# Editing a minibinder against bacterial serine acetyltransferase

The target is a bacterial serine acetyltransferase, with this sequence: MDIPASTQIGQGFKIEHIGGIVINSEAILGNNVTILNNVVIGMEKRGSRMGTPIIGDKVYIASGAVIVGKVKIGNNVLIAANSFVNFDVPDNSVVIGNKIISSPSATDSYI

The starting minibinder is: QSRRKRYIKRQIRNTRIDIKIIIKTIKDVKKKEKNKKKRRKDLKELREALIYLLRRLKYLIRLLKA

A model of the two together, with the target as the first chain:
């Protein structure tokens, strides 16, 4: 597990399953973010998405999901296992693979 | 051999997680998405994803037993 101490993480950060987690130090995570094993929150080194993710409040990131580059993940977002996210995700969403489904209760039973 | 089984078990767990998420999301879309065209499109995609994941789960369980 590689989460640098300098990473900006809000209150209520929770790891439900330890192992294989990598978070780039430049990433910004809001409040009540929960992550499972093998999650990568990483930097993109080139292109229009160069940079690191900004993740909002009340976000659940399931096993093996990858969030990469200069993207904004909104509030109340559930990211399903093994999803690959290199795009912005609006508030109140469930991400399955590369699809975004609007869901006002996205994280209710998860967070 | 044990590394192969550990990988397969991890994929089974991830698949089960996604199935649970999709089932909940189907319920949420049915109840809360008021735009009939968008609801129909989202449900079609979610149901197709569910069918795929159920088939994947069955396949992974068979691999674990082999």
């Amino acid at each position: 597990m590689d989460i640098p101490a300098s990473t900006q993480i809000g209150q209520g950060f929770k790891i439900e399953h330890i192992g294989g987690i990598v978070i780039n130090s430049e990433a910004i995570l809001g409040n009540n973010v929960t992550i499972l094993n093998n999650v990568v929150i990483g930097m993109e080194k080139r292109g229009s998405r160069m940079g690191t993710p900004i993740i909002g409040d009340k976000v659940y990131i399931a096993s093996g999901a990858v969030i990469v580059g200069k993207v904004k993940i909104g509030n109340n977002v559930l990211i399903a296992a093994n999803s690959f996210v290199n795009f912005d995700v609006p508030d109140n969403s469930v991400v399955i693979g590369n699809k975004i489904i609007s869901s006002p209760s996205a994280t209710d039973s998860y967070i | 051999q044990s590394r192969r089984k550990r990988y397969i078990k991890r994929q089974i767990r991830n698949t089960r997680i996604d199935i649970k998420i999709i089932i909940k999301t189907i319920k949420d879309v049915k109840k809360k998405e008021k735009n009939k065209k968008k609801r129909r499109k989202d449900l079609k995609e979610l149901r197709e994803a569910l069918i795929y994941l159920l088939r994947r789960l069955k396949y992974l369980i068979r691999l674990l037993k082999a």

All structures and outcomes here are computed, so binding verdicts describe predicted interfaces with no experimental support.

## Around the target's Ile101, Ser105 and His17

The first design changes the binder's Asp42 to Thr, and it scores about the same as the parent (the best design so far, here the starting sequence). Asp42, on the second helix, rests against the target's Ile101, which the threonine only grazes. The binder's Thr25 also loses touch with Ile101, while its Asn14 gains a hydrogen bond to the target's Ser63 and packs against Asn82. These shifts may simply cancel, and Asp42 stays.

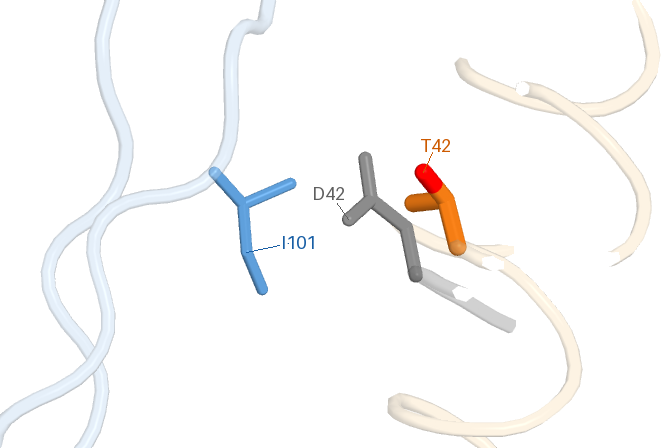
Asp42 to Thr beside the target's Ile101, with the old side chain in gray, the new one in orange and target residues in blue. Dashes in these pictures mark polar contacts in a single prediction; the discussion ignores those that don't recur across predictions.

Changing Lys24 to Pro gives a design that underperforms in silico. The lysine, on the binder's first helix, hydrogen bonds to the backbone of the target's Ser105 and lies against Tyr110. With proline, the model cannot place the binder reliably. Proline has no backbone amide hydrogen and tends to kink a helix, so it probably disturbs the segment carrying most of the interface.

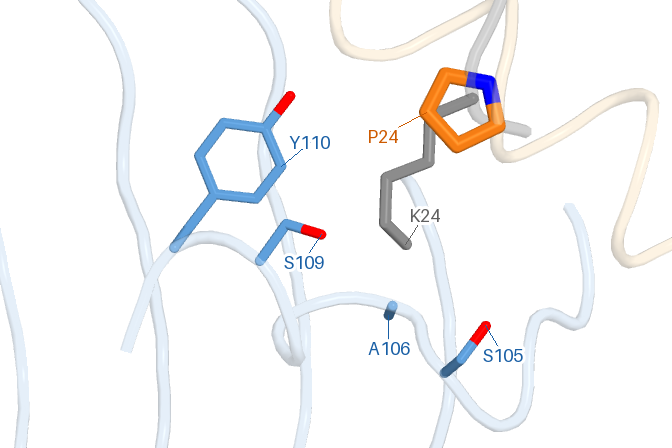
Lys24 to Pro, with the target's Ser105, Ala106, Ser109 and Tyr110.

Next comes Arg13 to Lys, which is predicted to bind far more weakly. The binder's arginine hydrogen bonds to the target's His17 and Asn37, and the lysine version has no trustworthy bound structure. The charge is preserved, so the likely issue is geometry: arginine's broad guanidinium group can bridge partners that lysine's shorter, amine-tipped side chain may not. The parent keeps its arginine.

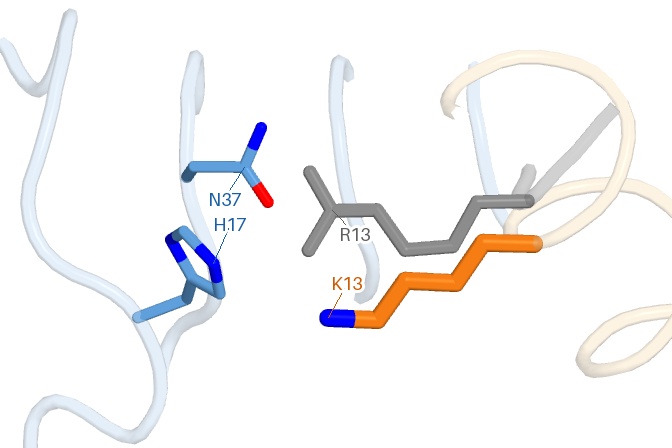
Arg13 to Lys, with the target's His17 and Asn37.

One design combines Asp18 to Val, Lys20 to Trp, Thr25 to Tyr and Lys32 to Leu, and the calculation strongly disfavors it. In the parent, Asp18 sits against the target's Ala80 and Ala81 and hydrogen bonds to the Ala81 backbone, while Thr25 nestles against Val94 and Ile101. Lys20 and Lys32 only skim the target. The new binding mode is too uncertain to read. Valine cannot make the side-chain hydrogen bond, and tyrosine may be too large for the threonine's space, but no single edit can be blamed. None is kept.

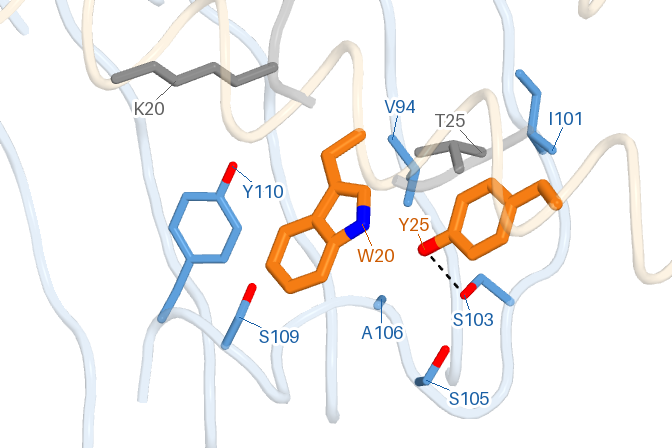
Thr25 to Tyr and Lys20 to Trp, with target residues including Val94, Ile101, Ser109 and Tyr110.

## The target's Pro104, Tyr110 and their surroundings

On its own, Lys32 to His outperforms the parent in silico. The lysine, near the end of the binder's first helix, just brushes the target's Pro104 and Ser105, whereas histidine settles against Pro104. One turn away, the binder's Asp28 now packs against Ser103 and Ser105 and adds a hydrogen bond to the Ser105 backbone. A flat ring is a good partner for proline, and this pairing plausibly seats the end of the helix more closely. This design becomes the parent.

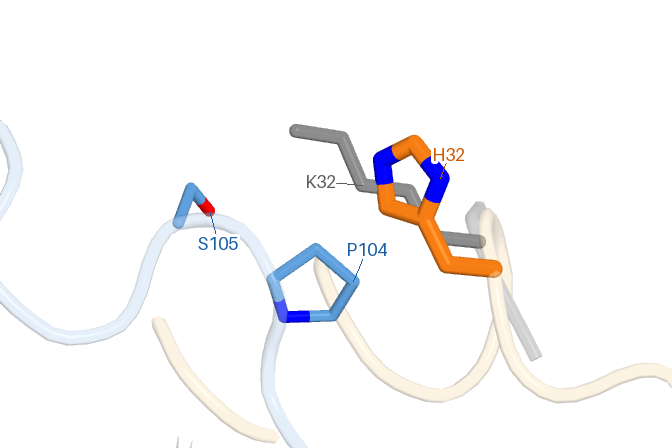
Lys32 to His, with the target's Pro104 and Ser105.

Asp42 to Leu is expected to reduce affinity sharply. The aspartate contacts the target's Ile101, so a hydrophobic replacement might seem natural, yet the model finds no dependable placement for this binder. Since threonine is tolerated here, the negative charge does not look essential. The position may need something small and polar, although the contacts cannot confirm that. Asp42 is retained.

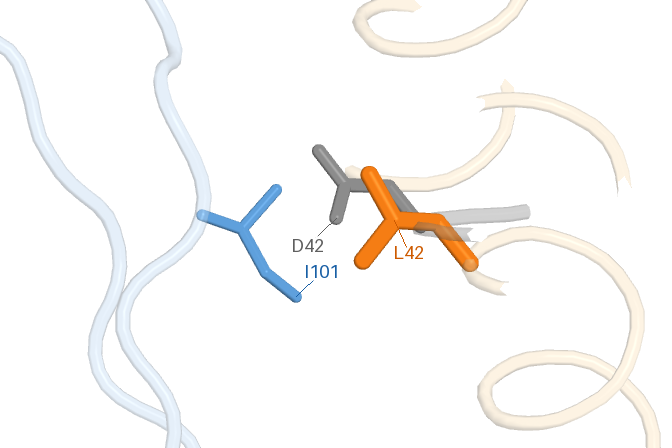
Asp42 to Leu, with the target's Ile101.

With Lys24 to Asp, the design is superior by the score. In the current parent, the lysine hydrogen bonds to the backbone of the target's Ser105 and Ala106 and leans on Asp108 and Tyr110. The aspartate instead accepts a hydrogen bond from Tyr110. A shorter contact list is therefore not necessarily worse. A compact carboxylate suits a tyrosine hydroxyl and has less flexibility to give up than lysine, which may account for the gain. Asp24 is carried forward.

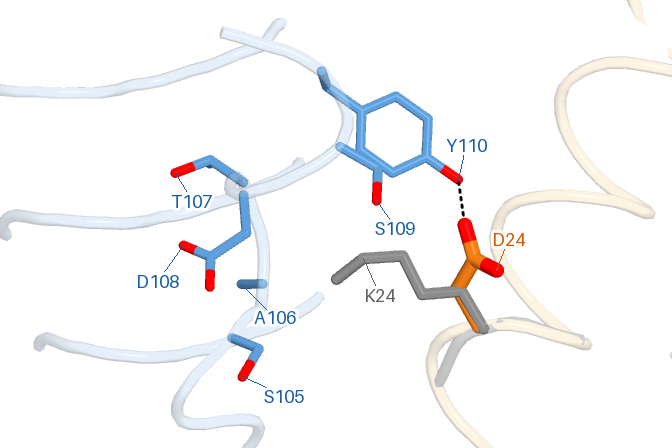
Lys24 to Asp, with the target's stretch from Ser105 to Tyr110.

Replacing Ile21 with Phe makes the design far inferior by the score. The binder's isoleucine packs against the target's Leu78, Ala80 and Tyr110, and its backbone hydrogen bonds to Tyr110. Phenylalanine keeps the packing partners and also reaches Tyr60 and Ala62, but the backbone hydrogen bond disappears. One reading is that the larger ring crowds this hydrophobic patch and shifts the helix relative to Tyr110. The parent keeps Ile21.

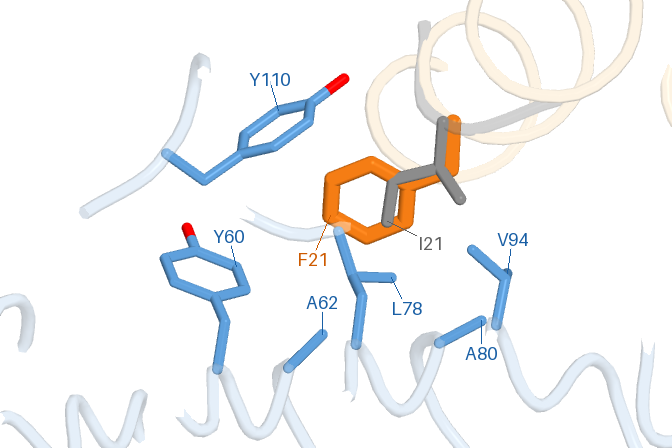
Ile21 to Phe, with the target's Tyr60, Ala62, Leu78, Ala80, Val94 and Tyr110.

Pairing Asp28 to Asn with Ala49 to Val gives a design predicted to bind much more weakly. Asp28 hydrogen bonds to the target's Ser103 and Ser105, including the Ser105 backbone, and packs against both. Asn28 retains only the bond to Ser103. On the second helix, Ala49 has no consistent target contact and valine just reaches Ile96. The binder's Lys20 gains contacts with Ser109 and Tyr110. The thinner serine network is the natural suspect, though the two edits are not separated, and both are dropped.

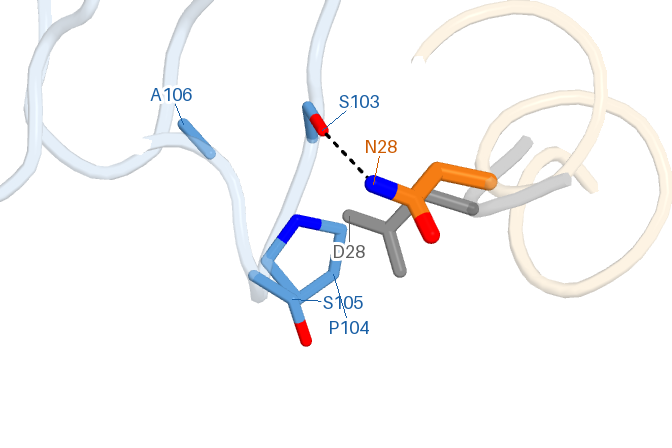
Asp28 to Asn, with the target's Ser103, Pro104, Ser105 and Ala106.

## From the target's Ala81 loop to Ile96 and Ile101

Asn14 to His leaves predicted binding essentially unchanged. In this parent, the binder's asparagine hydrogen bonds to the target's Ser63. Histidine packs against Ser63 and Ala81 and hydrogen bonds to Asn82 instead. Meanwhile the binder's Lys20 gains a hydrogen bond to Tyr110, and its Arg13 stops packing against His17. These loops seem to offer alternative partners of similar value to a polar side chain. Asn14 remains.

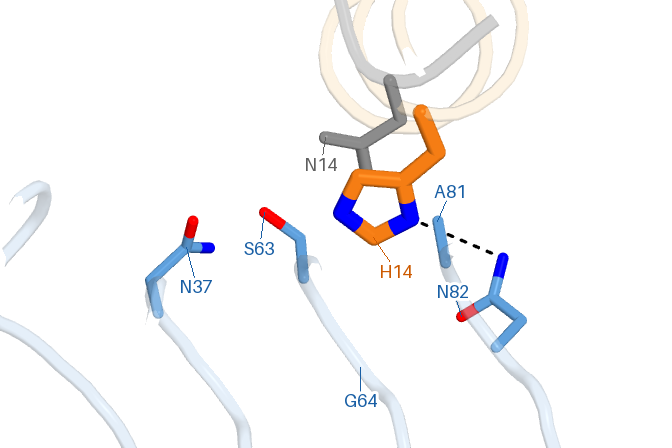
Asn14 to His, with the target's Asn37, Ser63, Gly64, Ala81 and Asn82.

Another design brings together Ile21 to Tyr, Val29 to Ala, Glu33 to Leu and Asp42 to Pro, and it underperforms by a wide margin in silico. Ile21 occupies the patch at the target's Leu78, Ala80 and Tyr110, and Asp42 touches Ile101. Val29 and Glu33 make only glancing contact near Ser102. No credible complex emerges after the edits. Tyrosine could repeat the crowding suspected for phenylalanine, and proline could disrupt the second helix, but their effects cannot be disentangled. The parent stands.

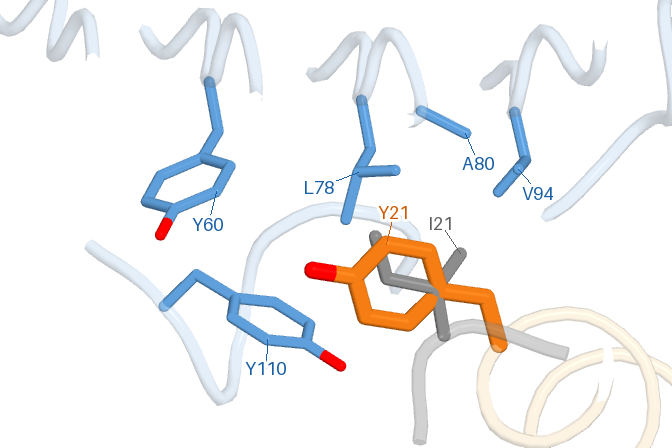
Ile21 to Tyr, with the target's Tyr60, Leu78, Ala80, Val94 and Tyr110.

Making Asp18 to Asn together with Ile22 to Val is expected to enhance affinity greatly. Like the aspartate, Asn18 rests on the target's Ala81 and hydrogen bonds to its backbone. Like the isoleucine, Val22 packs against Ile96. The only addition is that the binder's Asn14 now packs against Ala81, so the contacts explain little of this large gain. A neutral amide may be easier to bury than a carboxylate, and a smaller valine may let the helix sit closer, but neither edit is tested alone. Both enter the parent.

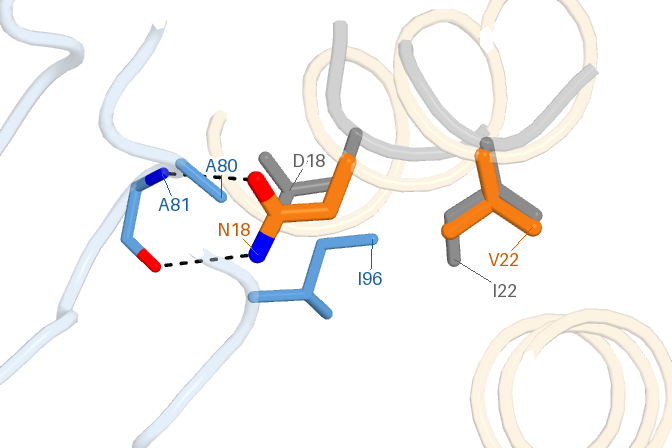
Asp18 to Asn and Ile22 to Val, with the target's Ala80, Ala81 and Ile96.

The combination of Asn14 to Asp, Thr25 to Ser, Asp28 to Glu and Leu46 to His is heavily disfavored by the calculation. In the parent, these residues engage the target's Ser63 and Ala81, Val94 and Ile101, Ser103 and Ser105, and Ile101, respectively. The model gives the edited binder no convincing position. Serine and histidine offer less hydrophobic surface to Ile101, glutamate moves a well-placed carboxylate outward, and aspartate adds charge beside Ala81. Any of these could contribute, and all are discarded.

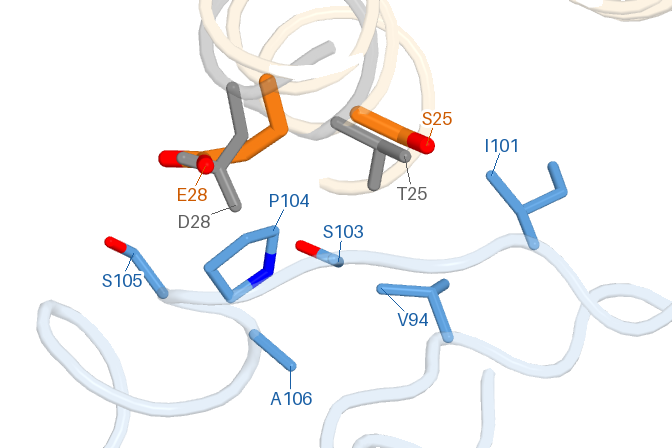
Asp28 to Glu and Thr25 to Ser, with the target's Val94, Ile101 and Ser103 through Ala106.

For Gln11 to Asn, the calculation shows no real preference. The binder's glutamine makes only marginal contact with the target's Asn82, and the shorter asparagine has no lasting contact at all. This position at the edge of the interface appears to contribute little in this parent, which keeps Gln11.

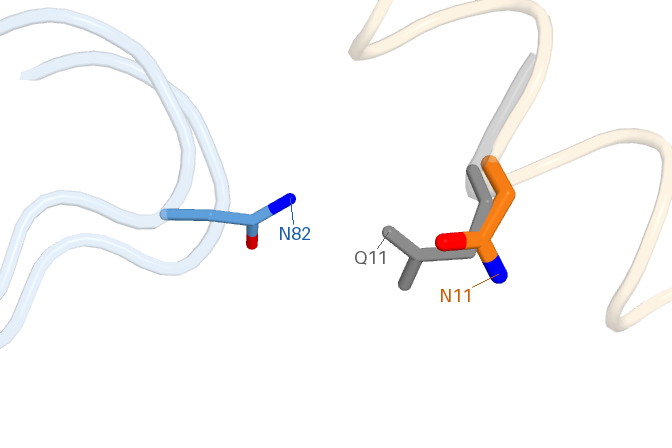
Gln11 to Asn, with the target's Asn82.

Asn18 to Trp is predicted to weaken binding severely. Tryptophan still lies against the target's Ala81 but loses the hydrogen bond to its backbone. The binder's Asn14 also comes away from Ala81 and its Val22 from Ile96, although the backbone of its Lys20 gains a hydrogen bond to Tyr110. Losses on either side of position 18 suggest that the bulky ring props the helix away from the surface. Asn18 stays.

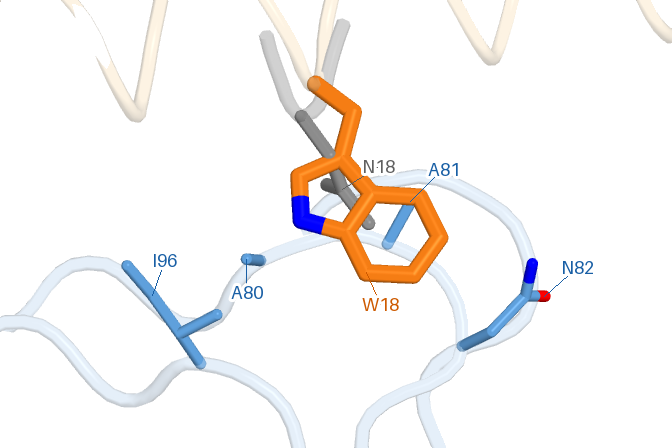
Asn18 to Trp, with the target's Ala80, Ala81, Asn82 and Ile96.

A design with Thr25 to Trp falls far below the parent by the score. The binder's threonine fits against the target's Val94 and Ile101, and with tryptophan the complex can no longer be modelled with any certainty. A hydrophobic surface does not necessarily have room for a large hydrophobic side chain. The ring probably cannot fit between helix and strands, as may also be true of the earlier tyrosine. Thr25 is kept.

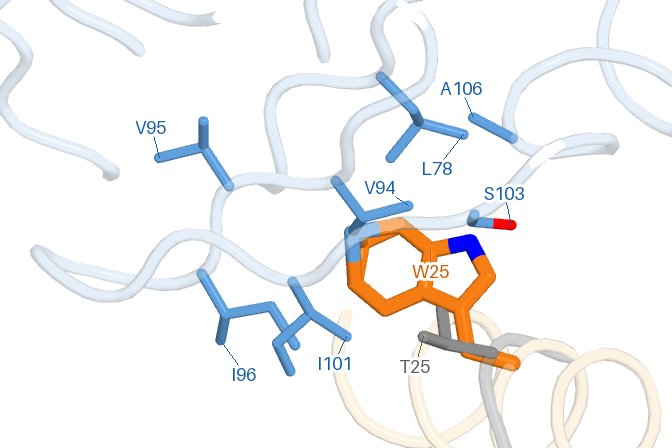
Thr25 to Trp, with target residues including Leu78, Val94, Ile96 and Ile101.

## The target's serine loop and the flanks of the interface

Changing Asp28 to Gln is expected to reduce affinity. Glutamine still packs against the target's Ser105 and hydrogen bonds to its backbone, but it loses Ser103 and the bond to the Ser105 side chain. The binder's Val22 and Asp24 also stop packing against Ile96 and Tyr110, respectively. Together with the asparagine and glutamate designs, which carry other edits, this suggests that the loop prefers both the charge and the short reach of aspartate. Asp28 remains.

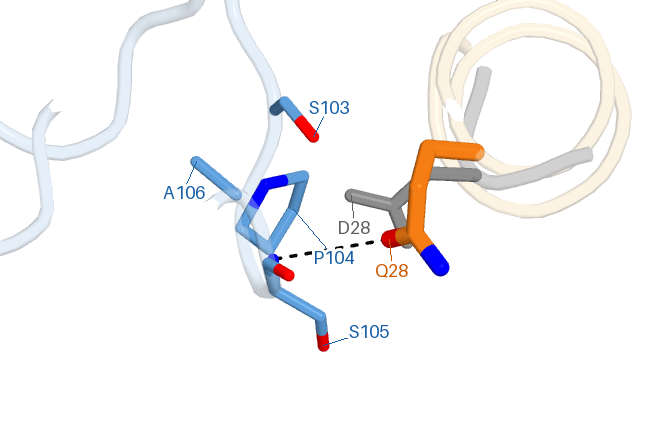
Asp28 to Gln, with the target's Ser103, Pro104, Ser105 and Ala106.

A design combining Gln1 to Met, Ile17 to Leu, Lys20 to Arg and Ala49 to Phe is predicted to bind more tightly. Position 1 stays clear of the target, and position 17 touches it only lightly, near Leu36 and Ala62, with either side chain. Lys20 hydrogen bonds to the target's Tyr110, whereas Arg20 packs against that residue and hydrogen bonds to the Ser109 backbone. Phe49 reaches Ile96 and Gly97, which alanine does not, while the binder's Asp24 loses its packing against Tyr110. Arginine lying along a tyrosine and a ring covering exposed hydrophobic surface are both plausible gains, but the credit belongs to the set. All four edits are adopted.

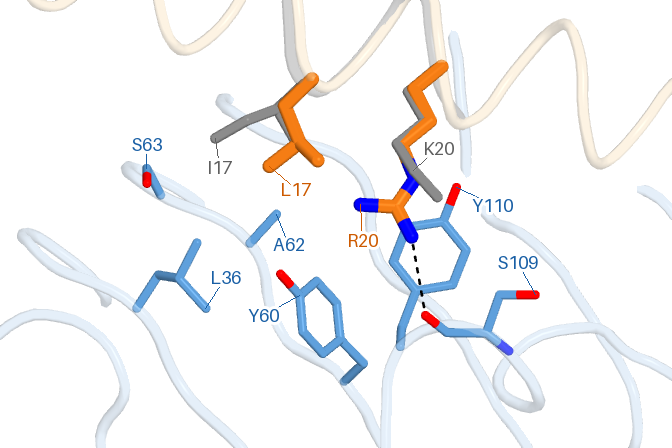
Ile17 to Leu and Lys20 to Arg, with the target's Leu36, Tyr60, Ala62, Ser63, Ser109 and Tyr110.

## What this target wants from a binder

That last design is the best overall, far superior to the start by the score and with a confidently predicted interface. Its sequence is: MSRRKRYIKRQIRNTRLNIRIVIDTIKDVKKHEKNKKKRRKDLKELREFLIYLLRRLKYLIRLLKA

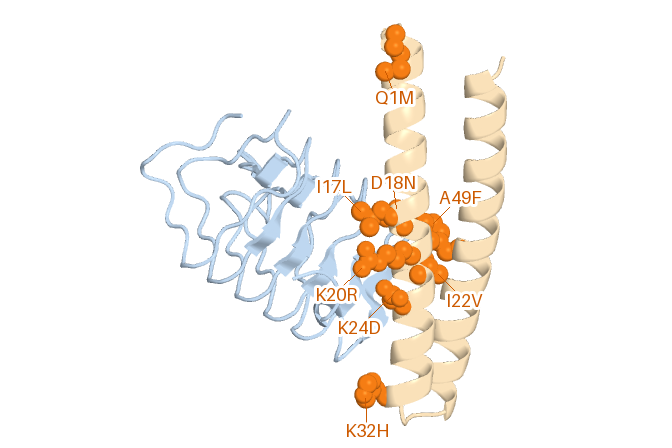
The final complex, with the target in pale blue, the binder in pale orange and side chains that differ from the start as orange spheres.

The predictions favor a first helix that lays modestly sized side chains on the target's hydrophobic strands. The binder's Ile21 covers Leu78, Ala80, Ile96 and Tyr110, its Val22 meets Ile96, and its Thr25 fits against Val94 and Ile101. The second helix extends this cover with Asp42 and Leu46 on Ile101, Glu45 on Lys99, and Phe49 on Ile96 and Gly97.

Around that core, the calculations favor short polar side chains: Asn18 at the target's Ala81 backbone, Asp24 at Tyr110, and Asp28 at Ser103 and Ser105. Larger flat groups are accommodated at the margins, with His32 on Pro104 and Arg20 on Tyr110. Arginine is preferred over lysine at position 13 in the starting design, although it is not among the final design's main contacts. Positions 11 and 14 tolerate the polar alternatives tried alone.

The predictions argue against aromatic bulk at binder positions 18, 21 and 25, leucine at 42, proline within the binding helices, and lengthening or neutralizing Asp28. On this surface, a close fit with well-placed hydrogen bonds appears to count for more than simply touching additional residues.